# Designing a minibinder against a TerB family tellurite resistance protein

The target is a TerB family tellurite resistance protein from *Sodaliphilus pleomorphus*.

Target sequence: MIDSNLFNSHEKAVVVSLLIEMANVDDNVAFEELVTTNNIFARLGIDRDTFETGRALDTKYAIEAVKAMTDEQKIVLGKLLVEVIDADDKVTHAELALLNHICRQSGIDVILNKKEEKSPTEKSEKTRK

Starting binder: DEESEIEAELKKRLKEPYRDESGFDYDPLRELYEEFKAENPGDSGKALKIFMLQLFAILAEFRSEQ

A model of the two together, with the target as the first chain:
Amino acid sequence: MIDSNLFNSHEKAVVVSLLIEMANVDDNVAFEELVTTNNIFARLGIDRDTFETGRALDTKYAIEAVKAMTDEQKIVLGKLLVEVIDADDKVTHAELALLNHICRQSGIDVILNKKEEKSPTEKSEKTRK
Amino acid sequence: DEESEIEAELKKRLKEPYRDESGFDYDPLRELYEEFKAENPGDSGKALKIFMLQLFAILAEFRSEQ
């Protein structure tokens, strides 16, 4: 469960911006992606003002803002992005490409790679980007 | 404008949103989504983005009013 205090208002708007971009990456948002994304917004306590701020953010600026987030925030954000693309049990090439772009540009990928290398129970066969 | 018209129509159709323990009953929303897709077959990607954005705004507003 996401702690609604993990992100401040500006960080919540950044999360809104990126989740919108992910949900609409194929120009054909599935209903399950709408439901999942709204449930995430509810869990984060996104009010209308924060939503409107986030929808107006440029994606490049949102990605830069993620760079300044903590490791815990980056891990959670990465999981939220995956939750959206996995919502309808179909993952497209466009969704994977956008996920990789966001994770590489924001530093999420670095944090996830460090966590994977530390766990002896995780398989060494995977390198995620 | 088109976004204002979509918002007004969504608010009219969602006047009495049904809610379960997780916040909202999504059955009436699925019907509305399918109607909207059917009315915009040649340009559904752009139309669905507008629908999604206005829907999220309305649902965020409803959460604030509780």

All structures and binding effects described here are computed, not measured.

## 1. K11E + F24Q

In binder helix 1, Lys11 sits near the like-charged target Arg48, while loop residue Phe24 grazes target Asn38. The variant ranks far worse and cannot be placed reliably on the target. Reversing the charge ought to suit Arg48, so the contacts offer no explanation; either residue may help hold the binder's fold.

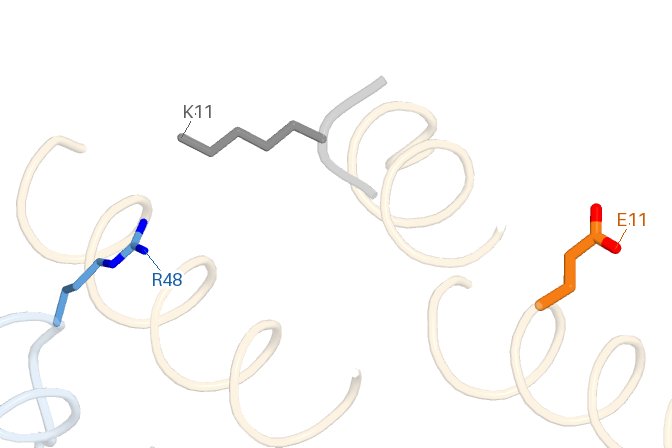
K11E overlaid on the template's pose near target Arg48, with the old side chain gray, the new one orange and target residues blue. The close-ups each come from a single predicted structure, whose polar contacts are dashed; some don't hold up in repeat predictions, and the text doesn't count them.

## 2. Q54E + A57Y

In binder helix 3, Gln54 hydrogen-bonds to target Arg55, and Ala57 lies against target Arg48 and Phe51. Predicted affinity decreases. Glu54 finds no steady partner, while Tyr57 meets Arg48 and hydrogen-bonds to target Glu52. The binder shifts, gaining backbone hydrogen bonds elsewhere but losing its Glu7 salt bridge to Arg48. The tyrosine may be too bulky for the original pose.

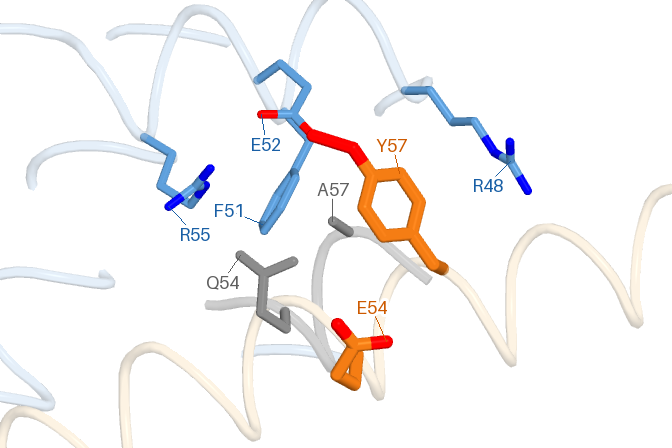
A57Y and Q54E with target Arg48, Phe51, Glu52 and Arg55.

## 3. E3W + Y33L

Binder Glu3 forms a salt bridge with target Arg55. Tyr33, in helix 2, rests on target Phe31 and Leu34 and hydrogen-bonds to the Val29 backbone. The calculation strongly disfavors the pair, yielding no dependable complex. Losing either the charge pair or the aromatic ring could be responsible.

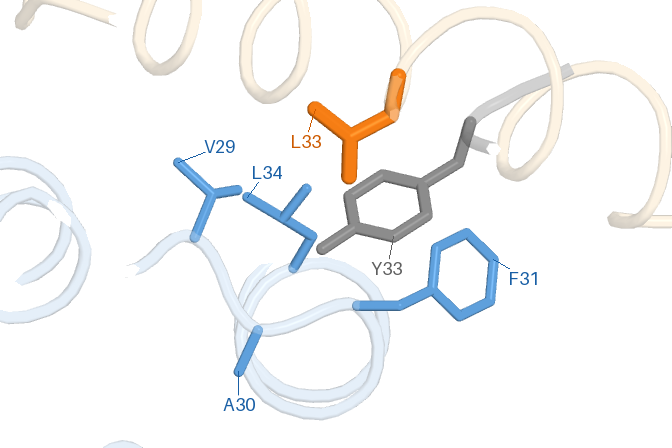
Y33L with target Val29, Ala30, Phe31 and Leu34.

## 4. K11E + Y26F

The charge reversal near target Arg48 now accompanies a mutation at binder Tyr26, which covers target Phe31 and Val35 and hydrogen-bonds to Asn38 and Asn39. This variant ranks far below the template, with its binding mode unresolved. Phenylalanine lacks the hydroxyl for those bonds, but K11E also appeared in variant 1 and could be the cause.

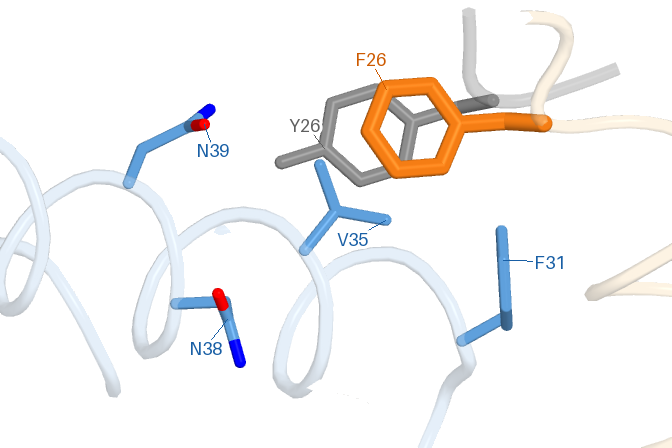
Y26F with target Phe31, Val35, Asn38 and Asn39.

## 5. F56Y + A57L

Binder Phe56 nestles among target Leu34, Thr37, Asn38, Phe41 and Phe51, and its neighbor Ala57 faces target Arg48 and Phe51. The combination is computed to be highly unfavorable, and no credible pose emerges. Both mutations add bulk at close quarters, and the tyrosine may also bury an unpaired hydroxyl.

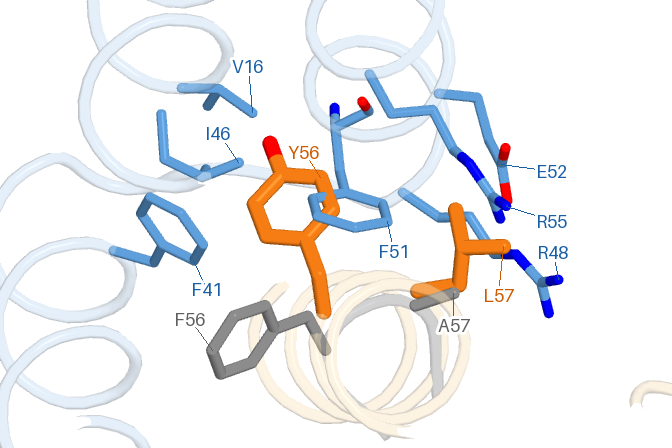
F56Y and A57L overlaid on the template's pose, with target Phe41, Arg48 and Phe51 among the residues drawn.

## 6. F51G + R63M

The binder's Phe51 touches target Leu34. Its Arg63 lies along target Phe41 and Ala42, hydrogen-bonding to Asn38 and the Ile46 backbone. Predicted affinity decreases sharply, and the model cannot settle on a complex. Methionine cannot donate those bonds, while glycine removes a hydrophobic contact and probably weakens helix 3.

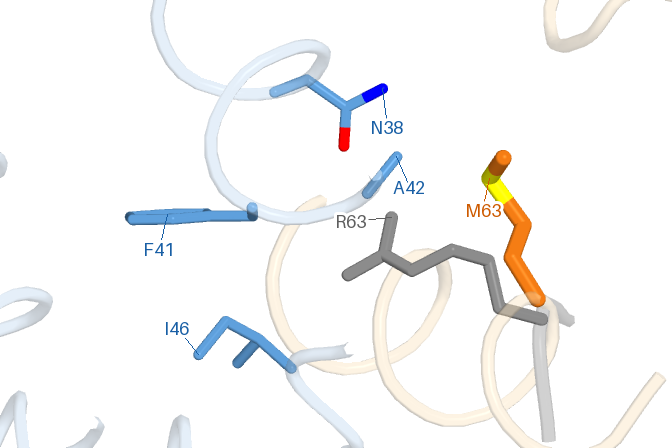
R63M overlaid on the template's pose with target Asn38, Phe41, Ala42 and Ile46.

## 7. L29F + Y33F

Binder Leu29 and Tyr33 both contact target Phe31, and the tyrosine also reaches Leu34 and the Val29 backbone. The variant ranks better and becomes the template. Phe29 stays against Phe31, while Phe33 gives up the hydrogen bond and lies against Val29, Phe31 and Leu34. Binder Met52 gains target Asn24, though Glu7 and Lys11 lose contact with Arg48. This nonpolar patch seems to need a ring more than a hydroxyl, but neither mutation is tested alone.

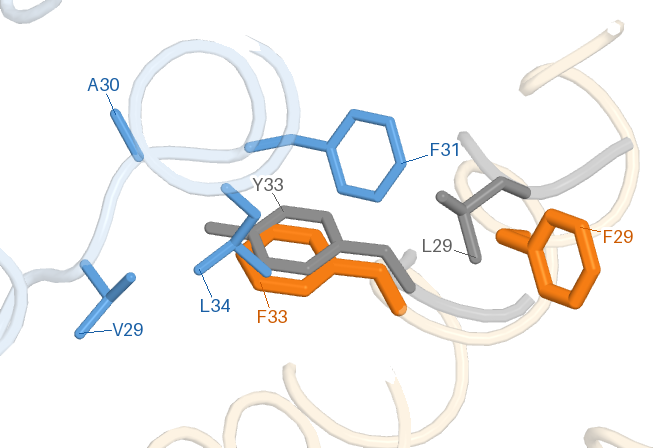
Y33F and L29F with target Val29, Ala30, Phe31 and Leu34.

## 8. Y26E + A57E

Binder Tyr26 spans target Phe31, Val35, Asn38 and Asn39, and Ala57 sits against target Phe51. The double glutamate is heavily disfavored by the calculation, which leaves its position uncertain. Each mutation brings a charge up against a hydrophobic surface, where shedding water is likely to be costly.

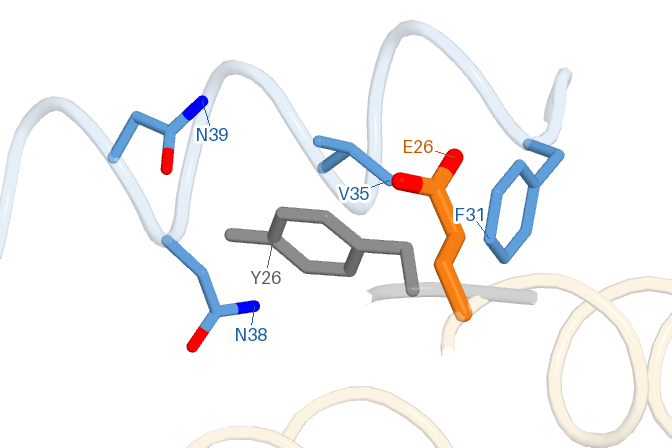
Y26E with target Phe31, Val35, Asn38 and Asn39.

## 9. F33I + K49I

Binder Phe33 covers target Val29, Phe31 and Leu34, while Lys49 in helix 3 leans on target Asn24. The result ranks far worse, without a trustworthy pose. As with leucine in variant 3, an aliphatic residue at 33 may not replace the ring, although Ile49 is also a poor chemical match for asparagine.

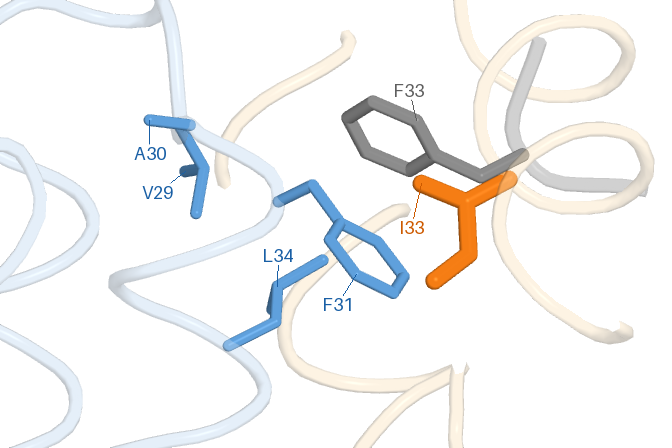
F33I with target Val29, Ala30, Phe31 and Leu34.

## 10. F29K + F56W

Binder Phe29 contacts target Phe31, and Phe56 fills the pocket between target Leu34, Thr37, Asn38, Phe41 and Phe51. Predicted affinity decreases steeply, and no convincing complex forms. Tryptophan may overfill the pocket, as tyrosine perhaps did, and lysine puts a charge on a nonpolar patch.

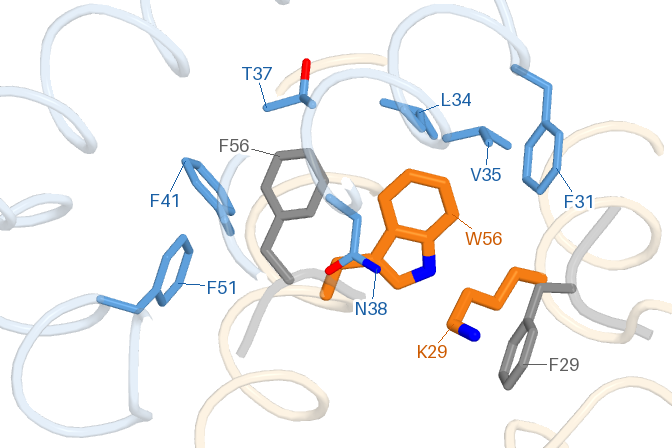
F56W and F29K overlaid on the template's pose, with target Phe31, Leu34, Phe41 and Phe51 among the residues drawn.

## 11. G45S + L55F

In binder helix 3, Gly45 only brushes target Asp27, and Leu55 touches target Leu34. The calculation favors this variant, and both mutations carry forward. Ser45 makes fuller contact with Asp27, while Phe55 extends across target Phe31, Leu34 and Asn38. Binder Tyr26 also settles against Asn39. The larger ring plausibly fills spare room, though serine may contribute too.

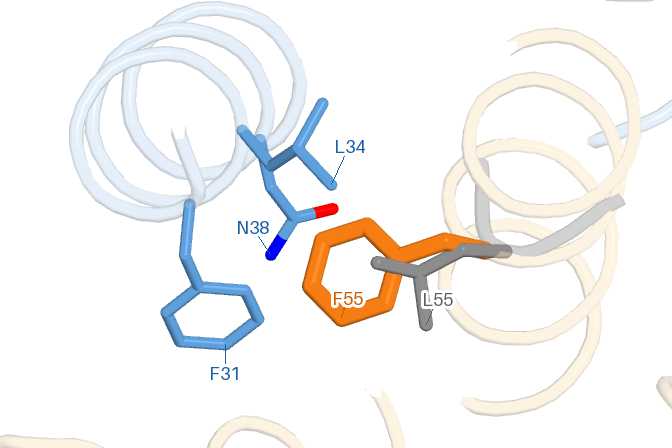
L55F with target Phe31, Leu34 and Asn38.

## 12. F29L + K49R

Binder Phe29, against target Phe31, reverts to leucine, and Lys49, against target Asn24, becomes arginine. Predicted affinity increases, making this the new template. Leu29 still meets Phe31, and Arg49 keeps Asn24 while adding a salt bridge to target Glu21. A few contacts lapse, including binder Phe33 with target Val29. Arginine's longer reach is a likely, though unisolated, reason for the gain, and position 29 appears not to need a ring.

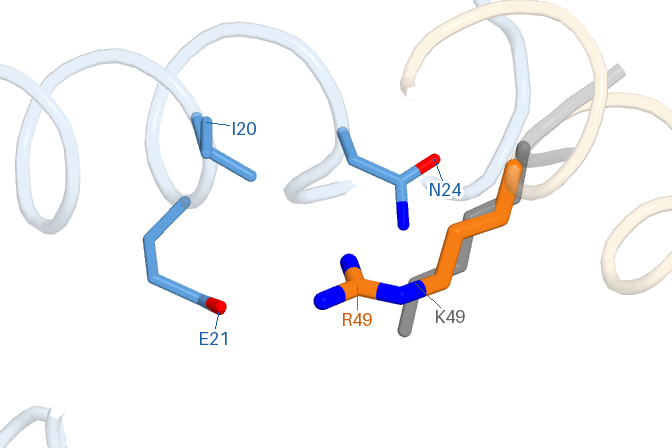
K49R with target Ile20, Glu21 and Asn24.

## 13. L48E + A57S

Binder Leu48 skims target Asp27 and Val29, while Ala57 abuts target Arg48 and Phe51. The pair is computed to be unfavorable. Yet Glu48 hydrogen-bonds to the Val29 backbone, and Ser57 to target Arg48 and Glu52. Elsewhere, the binder's Glu21 loses its salt bridge to target Arg43. The new bonds may not repay the cost of stripping water from polar groups.

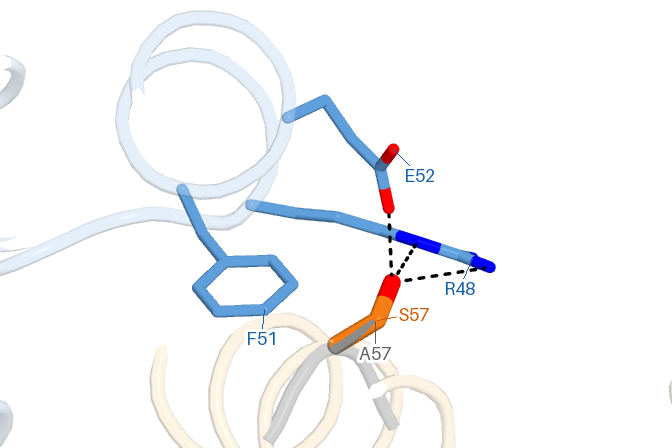
A57S with target Arg48, Phe51 and Glu52.

## 14. L53Y + L59A

Binder Leu53 lies against target Ile20 and Arg55, and Leu59 against target Asn38. This variant ranks much worse. Tyr53 keeps both partners, but Ala59 scarcely reaches Asn38. In the binder's loop, Tyr18 loses target Asn39 and Ala42, and Glu21 loses Arg43. Trimming Leu59 may leave a gap, and the tyrosine may disturb the fit.

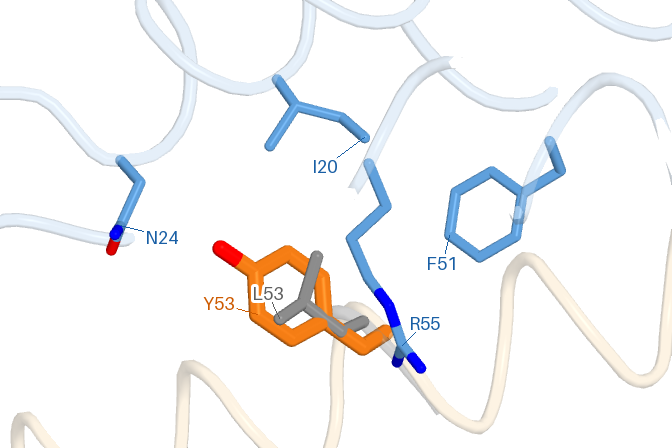
L53Y with target Ile20, Asn24, Phe51 and Arg55.

## 15. Y26E + F56L

Binder Tyr26 lies over target Phe31 and Val35 and bonds to Asn38 and Asn39, while Phe56 occupies the pocket beside target Leu34 and Phe41. The calculation disfavors the change. Glu26 retains only Val35, Leu56 stays in the pocket but loses Leu34, and binder Tyr18 lets go of Asn39 and Ala42. Both replacements probably cover too little surface. Since Glu26 still permits a defined pose here, Glu57 may have done much of the damage in variant 8.

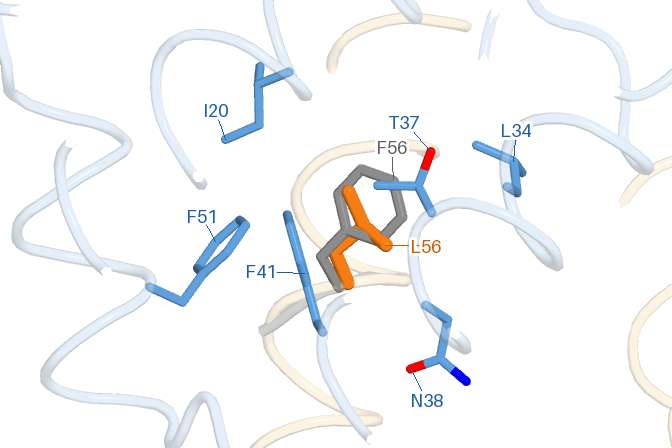
F56L with target Ile20, Leu34, Thr37, Asn38, Phe41 and Phe51.

## 16. L48E + L53Y

Binder Leu48 lightly contacts target Asp27 and Val29, and Leu53 meets target Ile20 and Arg55. The variant ranks below the template. Glu48 touches target Asn28 and again bonds to the Val29 backbone, but Tyr53 loses Ile20, and binder Tyr18 again loses Asn39 and Ala42. Tyr53 may unsettle the fit, or Glu48 may be repelled by Asp27. The milder decline than in variant 14 hints that Leu59 matters.

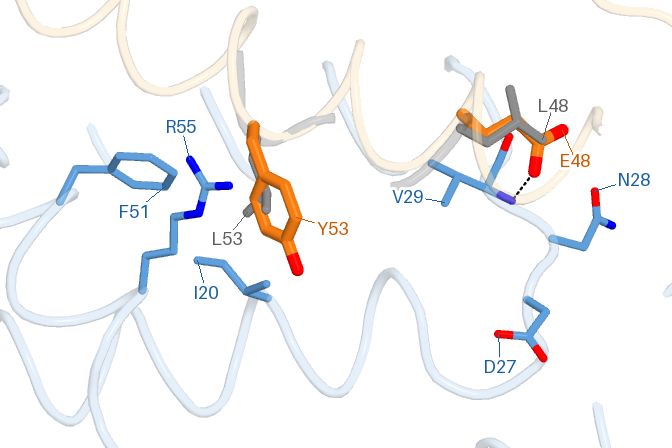
L53Y and L48E with target Ile20, Asp27, Asn28, Val29, Phe51 and Arg55.

## The final design

Variant 12 is the best overall, differing from the start by Y33F + G45S + K49R + L55F. It ranks far better than the starting binder, and its interface is predicted with confidence.

Final binder: DEESEIEAELKKRLKEPYRDESGFDYDPLRELFEEFKAENPGDSSKALRIFMLQFFAILAEFRSEQ

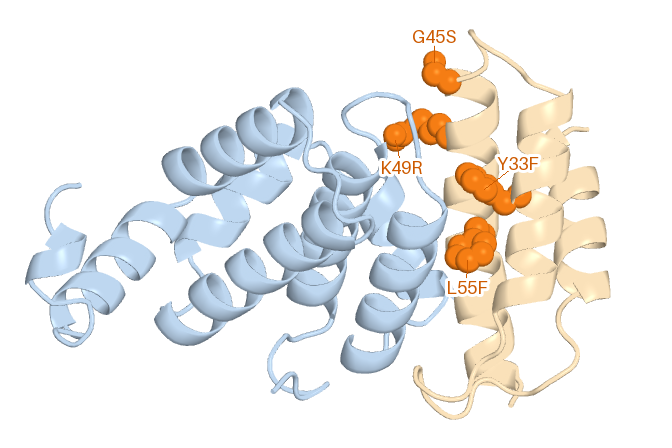
The final complex, with the target pale blue, the binder pale orange and the side chains that differ from the start as orange spheres.

## What this target wants

The predictions favor a hydrophobic center carried by binder helices 2 and 3. Phe56 suits the pocket bounded by target Leu34, Phe41 and Phe51. Phenylalanines at 33, 51 and 55 gather around target Leu34, and leucine or phenylalanine at 29 covers target Phe31. Tyr26 offers both a ring and a hydroxyl for target Asn38 and Asn39. Leucines at 53 and 59 and a small, nonpolar Ala57 complete the surface.

At the rim, the favored design pairs opposite charges: binder Arg49 with target Glu21, Glu3 with Arg55, Glu21 with Arg43, Arg30 with Glu32, and Glu61 with Arg48. Binder Arg63 and Tyr18 add hydrogen bonds, and Ser45 meets target Asp27.

The calculations disfavor variants that resize Phe56, replace Ala57, remove the ring at 33, put tyrosine at 53, or place charges at 11 (acidic), 26, 29 or 48. Because every mutation comes paired with another, these single-position lessons remain inferences.